Client: What are the target and the starting design, and how do they fit together?

Consultant: The target is an SRPBCC family protein from Dermacoccaceae: MCCKLLGWSVAPSVEHPPSRRASAVNSFSARNVSEETVPYDVDALWEVLTDAKTLQKLTPLVHRITPDGDRWLWEMTSVPVLNQKFKPVFTALMDFDPKKGISYSHDPARSDELVAVDGIYTLTPVDGGTHLSIDIDITARMPFPKIMGPAVRTAMTVVMTQMGNGFARNLDKHLR

The starting design is a 75-residue minibinder: MVEEMLEKFKKRIKKLIKENSKNISKISRLDIDAMLEILEFFVESGDFTDDNPDALEDQQEFIYNKAAEILKKDQ

Every structure and binding change here is a computer prediction, not a measurement.

The binder's second helix lies along a largely nonpolar target surface, with I38 against target P80, A155, V158 and V159, and F41 and F42 against target L61. Binder D31 hydrogen-bonds to target T154, and binder E37 to the backbone of target L82 and N83. The third helix rests on the target's helical stretch from V158 to R169.

Client: What happens with D47→L, in the binder loop between those helices?

Consultant: Predicted affinity is far lower. The aspartate only grazes target P60 and R169, yet with leucine the binder finds no reliable placement. A negative charge may matter near that arginine, or the loop may need a polar residue. The starting design stays as the baseline.

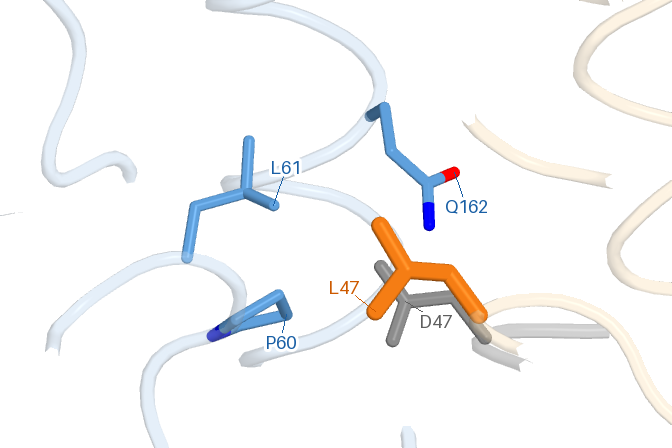
D47→L near target P60, L61 and Q162, with the old side chain gray, the new one orange and target residues blue. The close-ups each come from a single predicted structure, whose polar contacts are dashed; the discussion ignores those that don't recur across predictions.

Client: And D47→E?

Consultant: That variant is predicted to bind far more tightly and becomes the baseline. Glutamate keeps the charge and adds a carbon. It packs against target P60, while its backbone hydrogen-bonds to target R169. The extra reach plausibly helps the loop settle against the target.

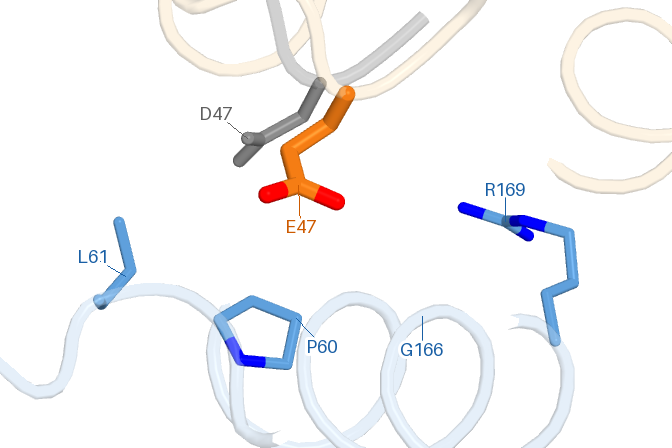
D47→E with target P60, L61, G166 and R169.

Client: What about F42→Y, on the second helix?

Consultant: It ranks lower, so F42 stays. Tyrosine keeps phenylalanine's contacts with target L61 and Q162, adds packing on V159 and hydrogen-bonds to that residue's backbone. However, binder Q59 loses its packing on target Q162. The new bond may not repay the cost of fitting a hydroxyl into a mostly nonpolar spot.

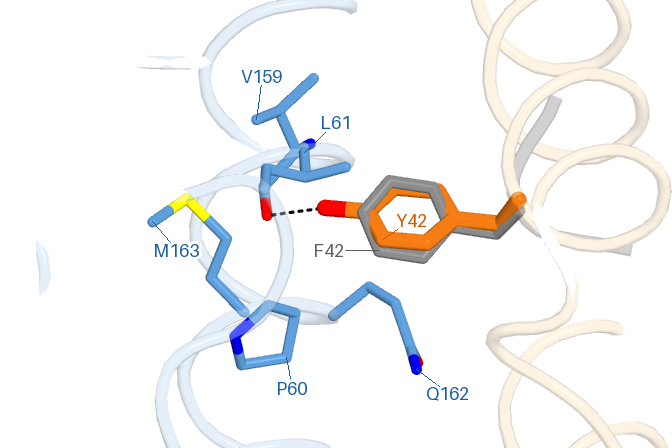
F42→Y with target P60, L61, V159, Q162 and M163.

Client: How do I38→M and L39→Y do together?

Consultant: The pair is predicted to destabilize the complex and is dropped. Methionine keeps isoleucine's contacts with target A155, V158 and V159 and also reaches V79 and P80. Binder L39 skims target Q162, whereas tyrosine has no lasting contact. Elsewhere some contacts form, but binder F42, E47 and A55 lose their packing on target L61, P60 and R169, respectively. This variant alone cannot separate the two swaps.

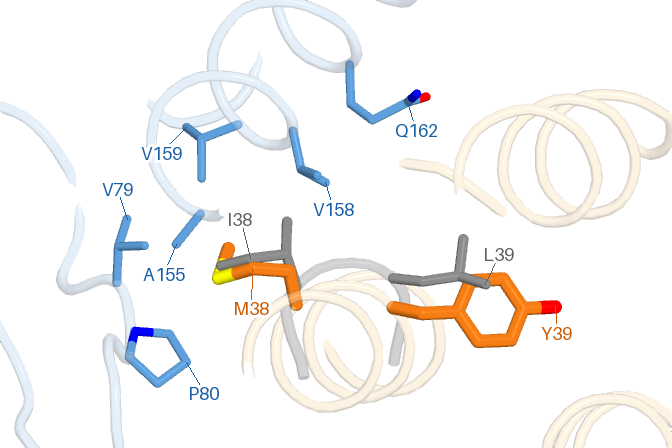
I38→M and L39→Y with target V79, P80, A155, V158, V159 and Q162.

Client: What does F42→Q do?

Consultant: It ranks far worse. Where phenylalanine packs against target L61 and Q162, glutamine leaves the binder without a dependable binding position. Taken with tyrosine, this suggests that the spot prefers a purely nonpolar side chain.

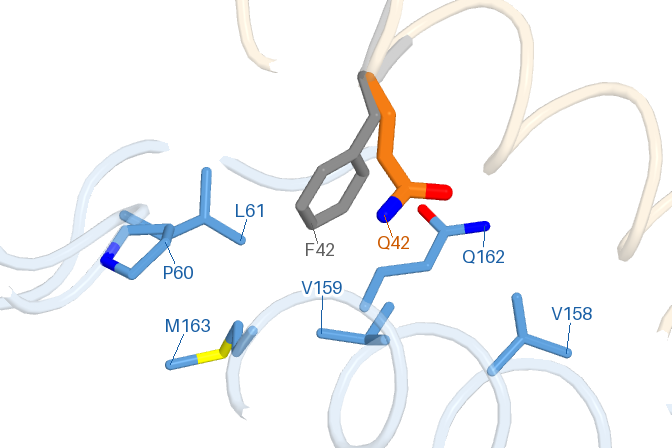
F42→Q laid onto the baseline's pose, with target P60, L61, V158, V159, Q162 and M163.

Client: And D54→E, on the third helix?

Consultant: Predicted affinity is essentially unchanged, and D54 stays. Neither residue keeps a contact with the target, so the added length presumably has nothing to act on.

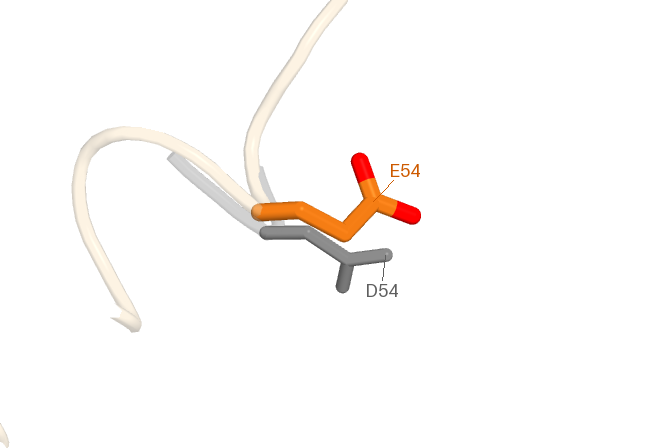
D54→E, with no target residue near enough to show.

Client: How about E37→D, on the second helix?

Consultant: The variant is predicted to bind more weakly. Glutamate packs on target P80 and L82 and hydrogen-bonds to the backbone of L82 and N83. Aspartate loses all of this, although binder L30 gains contact with target M148. The charge is the same, so the likely problem is reach.

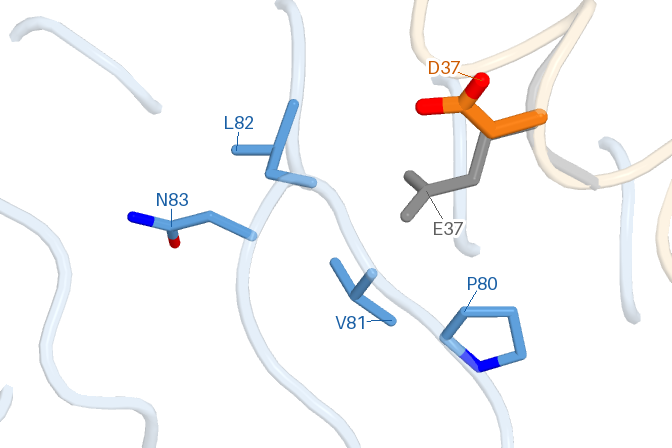
E37→D with target P80, V81, L82 and N83.

Client: What about A34→V with A55→M?

Consultant: Together they rank worse, and neither is kept. On the second helix, valine turns alanine's glancing contacts into packing on target L82 and T154. On the third, methionine rests on target R169 just as alanine does. Binder L30 and F41 gain contacts, but binder E37, F41 and E47 come away from target P80, L61 and P60, respectively. Added bulk may disturb the fit, though either swap could be responsible.

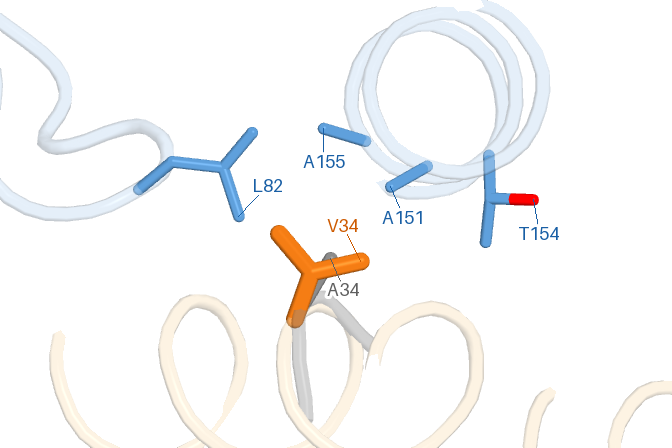
A34→V with target L82, A151, T154 and A155.

Client: And L30→F, earlier in the second helix?

Consultant: Predicted affinity falls sharply, so leucine stays. It lightly touches target L82, M148 and A151, while phenylalanine packs on M148 alone. The contacts don't explain so large a drop.

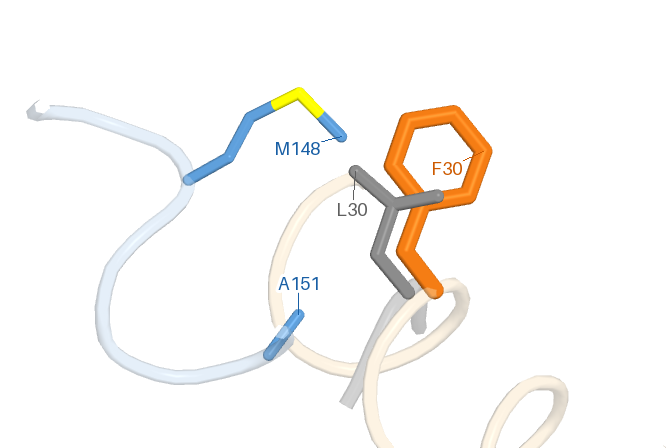
L30→F with target M148 and A151.

Client: What comes of L39→E with K66→R?

Consultant: That combination ranks far lower. In the baseline, binder L39 just brushes target Q162, and K66, on the third helix, brushes target T154. The variant has no credible docked arrangement. Charging a nonpolar position might upset the binder's own helix packing, but the arginine cannot be ruled out.

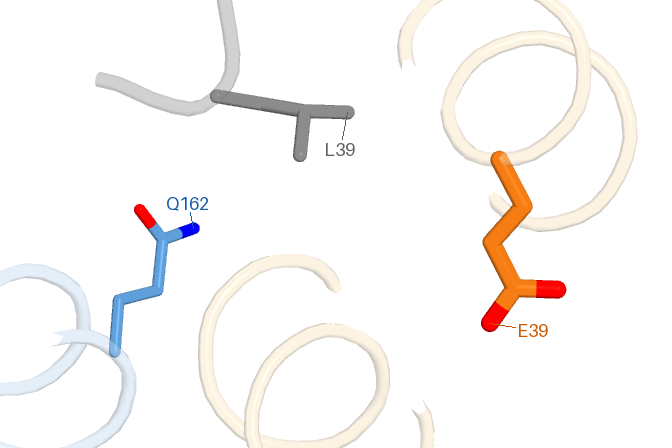
L39→E laid onto the baseline's pose, with target Q162.

Client: And E37→A with I63→V?

Consultant: They are predicted to destabilize the complex greatly. Alanine gives up glutamate's packing and its hydrogen bonds to the backbone of target L82 and N83. On the third helix, isoleucine grazes target V158 and Q162, and valine only V158. The loss at 37 echoes the aspartate variant, though the valine may contribute too.

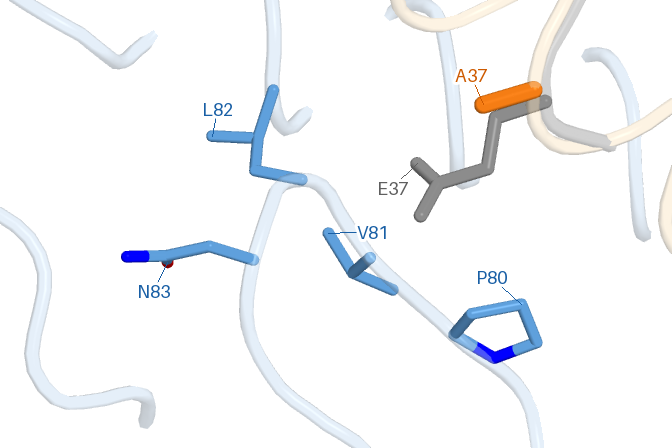
E37→A with target P80, V81, L82 and N83.

Client: How does M35→F fare with F62→Y?

Consultant: The variant is predicted to bind far more weakly and is set aside. Methionine, on the second helix, lies on target T154 and V158. Phenylalanine instead meets target F144, M148, A151 and A155, and the binder shifts. On the third helix, tyrosine keeps the contact with target T161 and adds Q162. Binder D31 loses its hydrogen bond to target T154, and binder E37 leaves target P80. The ring at 35 may be too bulky for the original fit, but its effect isn't isolated.

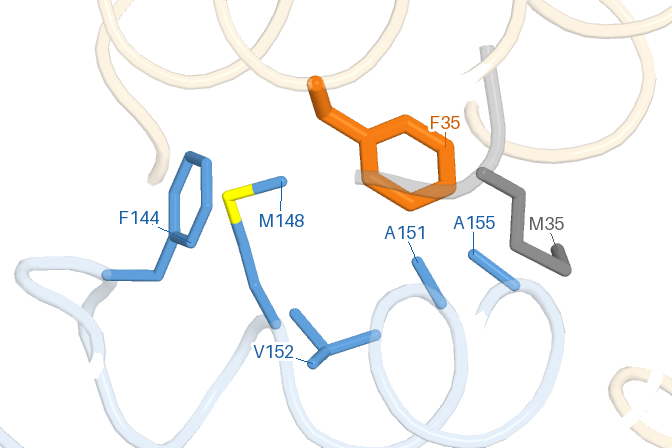
M35→F with the old binder laid onto the new pose, showing target F144, M148, A151, V152 and A155.

Client: What about L39→Y by itself?

Consultant: It ranks far worse. Leucine hardly touches target Q162, yet tyrosine leaves the binding position uncertain, perhaps by disturbing the binder's own packing. This swap could therefore account for the earlier loss alongside I38→M, and the methionine need not be at fault.

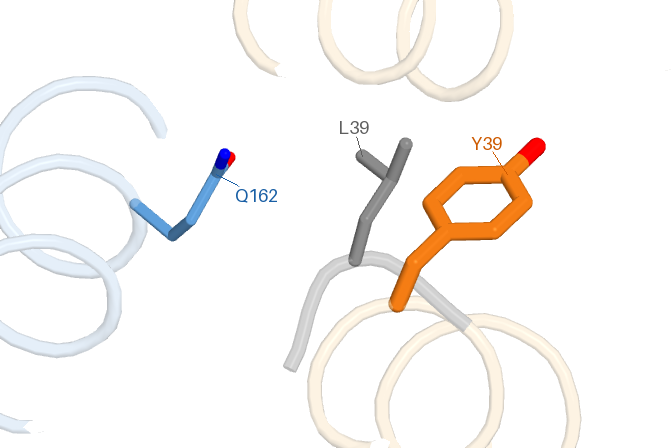
L39→Y with target Q162.

Client: And K11→A, on the first helix?

Consultant: It ranks about level, and K11 is retained. The binder's placement shifts, but neither lysine nor alanine holds a contact with the target, which fits a position outside the interface.

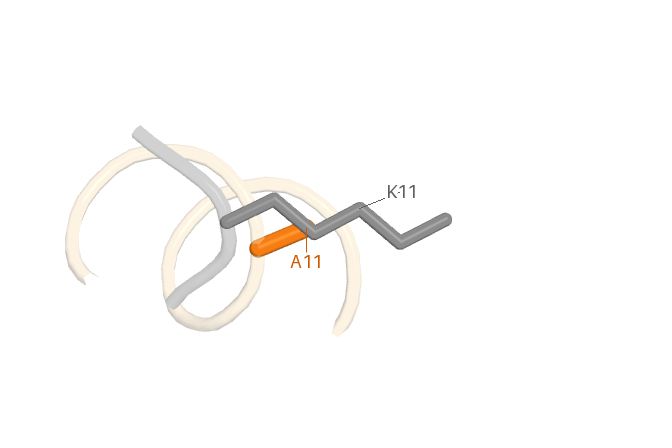
K11→A, with no target residue within drawing range.

Client: What does M35→A do?

Consultant: Predicted affinity is higher, and this becomes the baseline, carrying E47 with it. Alanine only skims target T154 and V158, where methionine packs. Other binder residues gain contacts: D31 with target P150, A34 with target A151, and F62 with target T157. A small side chain here seems to let both helices settle closer.

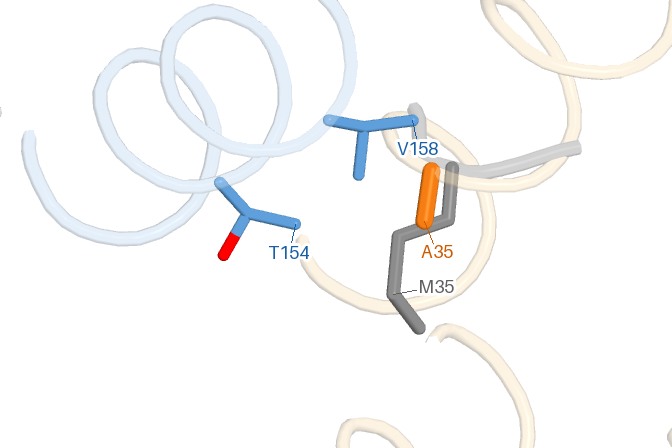
M35→A with target T154 and V158.

Client: How about I27→L, on the second helix?

Consultant: Predicted binding is much the same, so I27 stays. Both side chains pack on target I147, which apparently accepts either branched nonpolar shape.

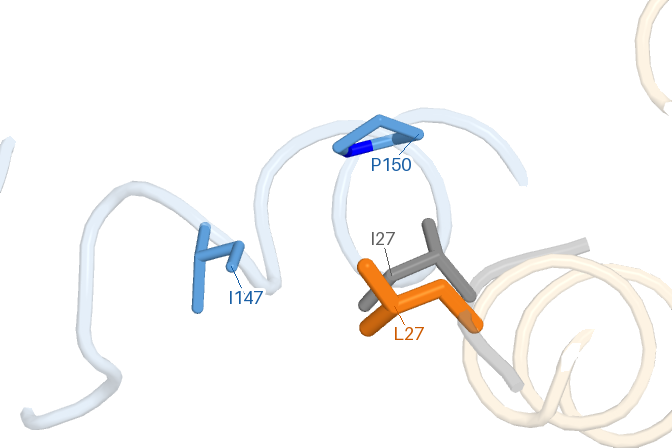
I27→L with target I147 and P150.

Client: And E47→N?

Consultant: It is predicted to bind far more weakly. In this baseline, glutamate makes only light contact with target P60, Q162 and R169, yet asparagine yields no trustworthy placement. Asparagine is polar but neutral. Since leucine also ranks far lower, negative charge looks more important here than polarity alone.

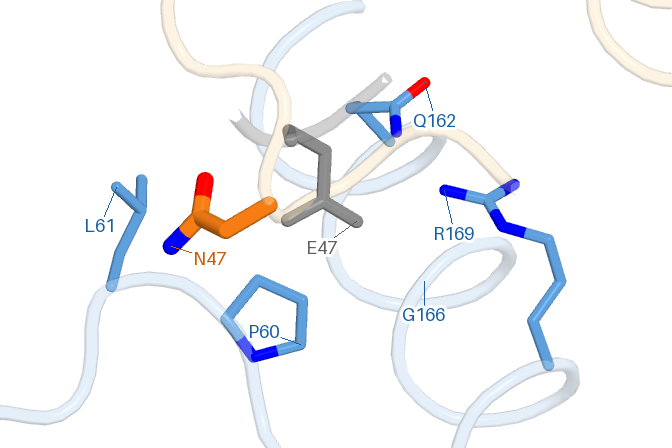
E47→N laid onto the baseline's pose, with target P60, L61, Q162, G166 and R169.

Client: What about F42→L with Q59→L?

Consultant: The pair is predicted to stabilize the complex and becomes the baseline. Leucine at 42 keeps the contacts with target L61 and Q162. On the third helix, L59 packs on target V158, T161 and Q162, which glutamine only brushes. Binder E47 now packs on and hydrogen-bonds to target Q162, and binder D58 forms a salt bridge with target R169. Nonpolar packing around Q162 plausibly helps, but neither swap can take the credit alone.

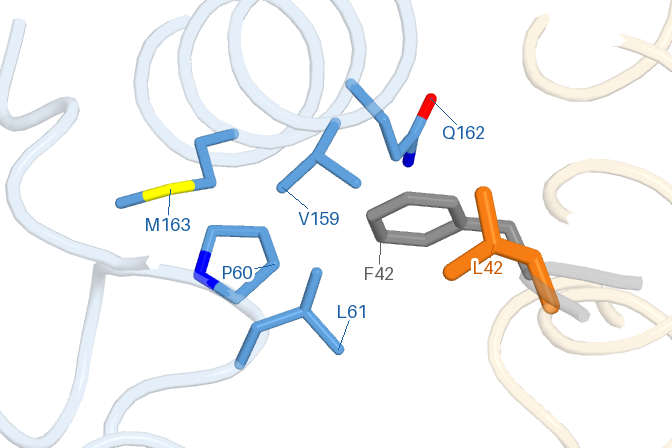
F42→L with target P60, L61, V159, Q162 and M163.

Client: Which design comes out best overall?

Consultant: The one carrying D47→E, M35→A, F42→L and Q59→L. It ranks far higher than the start, and its interface is predicted with confidence. Its sequence is: MVEEMLEKFKKRIKKLIKENSKNISKISRLDIDAALEILEFLVESGEFTDDNPDALEDLQEFIYNKAAEILKKDQ

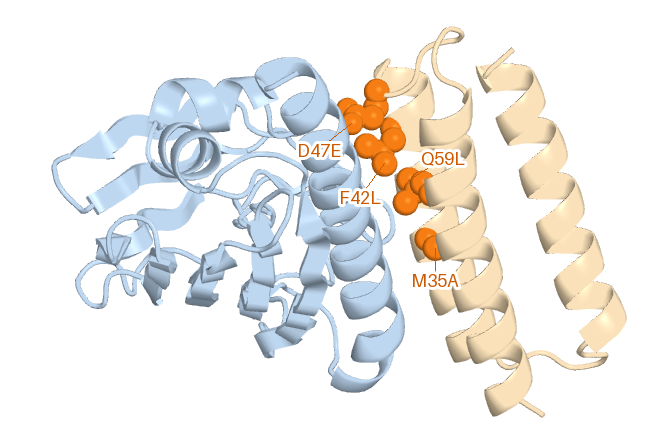
The final complex, with the target pale blue, the binder pale orange and the changed side chains as orange spheres.

Client: So what does this target want from a binder?

Consultant: The predictions favor a nonpolar center with polar anchors around it. Binder I38, F41 and L42 cover the target patch formed by L61, V79, P80, A155, V158 and V159. Binder L59, F62 and I63 lie along the target helix from T157 to Q162, and I27 or L27 meets target I147.

Around that center, they favor glutamate at binder 37, long enough to reach the backbone of target L82 and N83, and glutamate at binder 47, near target Q162 and R169. Binder D31 bonds to target T154 and binder D58 pairs with target R169, though neither is varied here. A small residue is favored at binder 35, and leucine at 30 and 39 despite their modest contacts.

The predictions argue against shortening binder 37, neutralizing 47, putting a polar group at 42, or placing an aromatic ring at 30 or 39. Added bulk at 34 and 35 is suspect, but appears only in paired swaps. Extra contacts at one position are a poor guide unless the rest of the interface stays seated.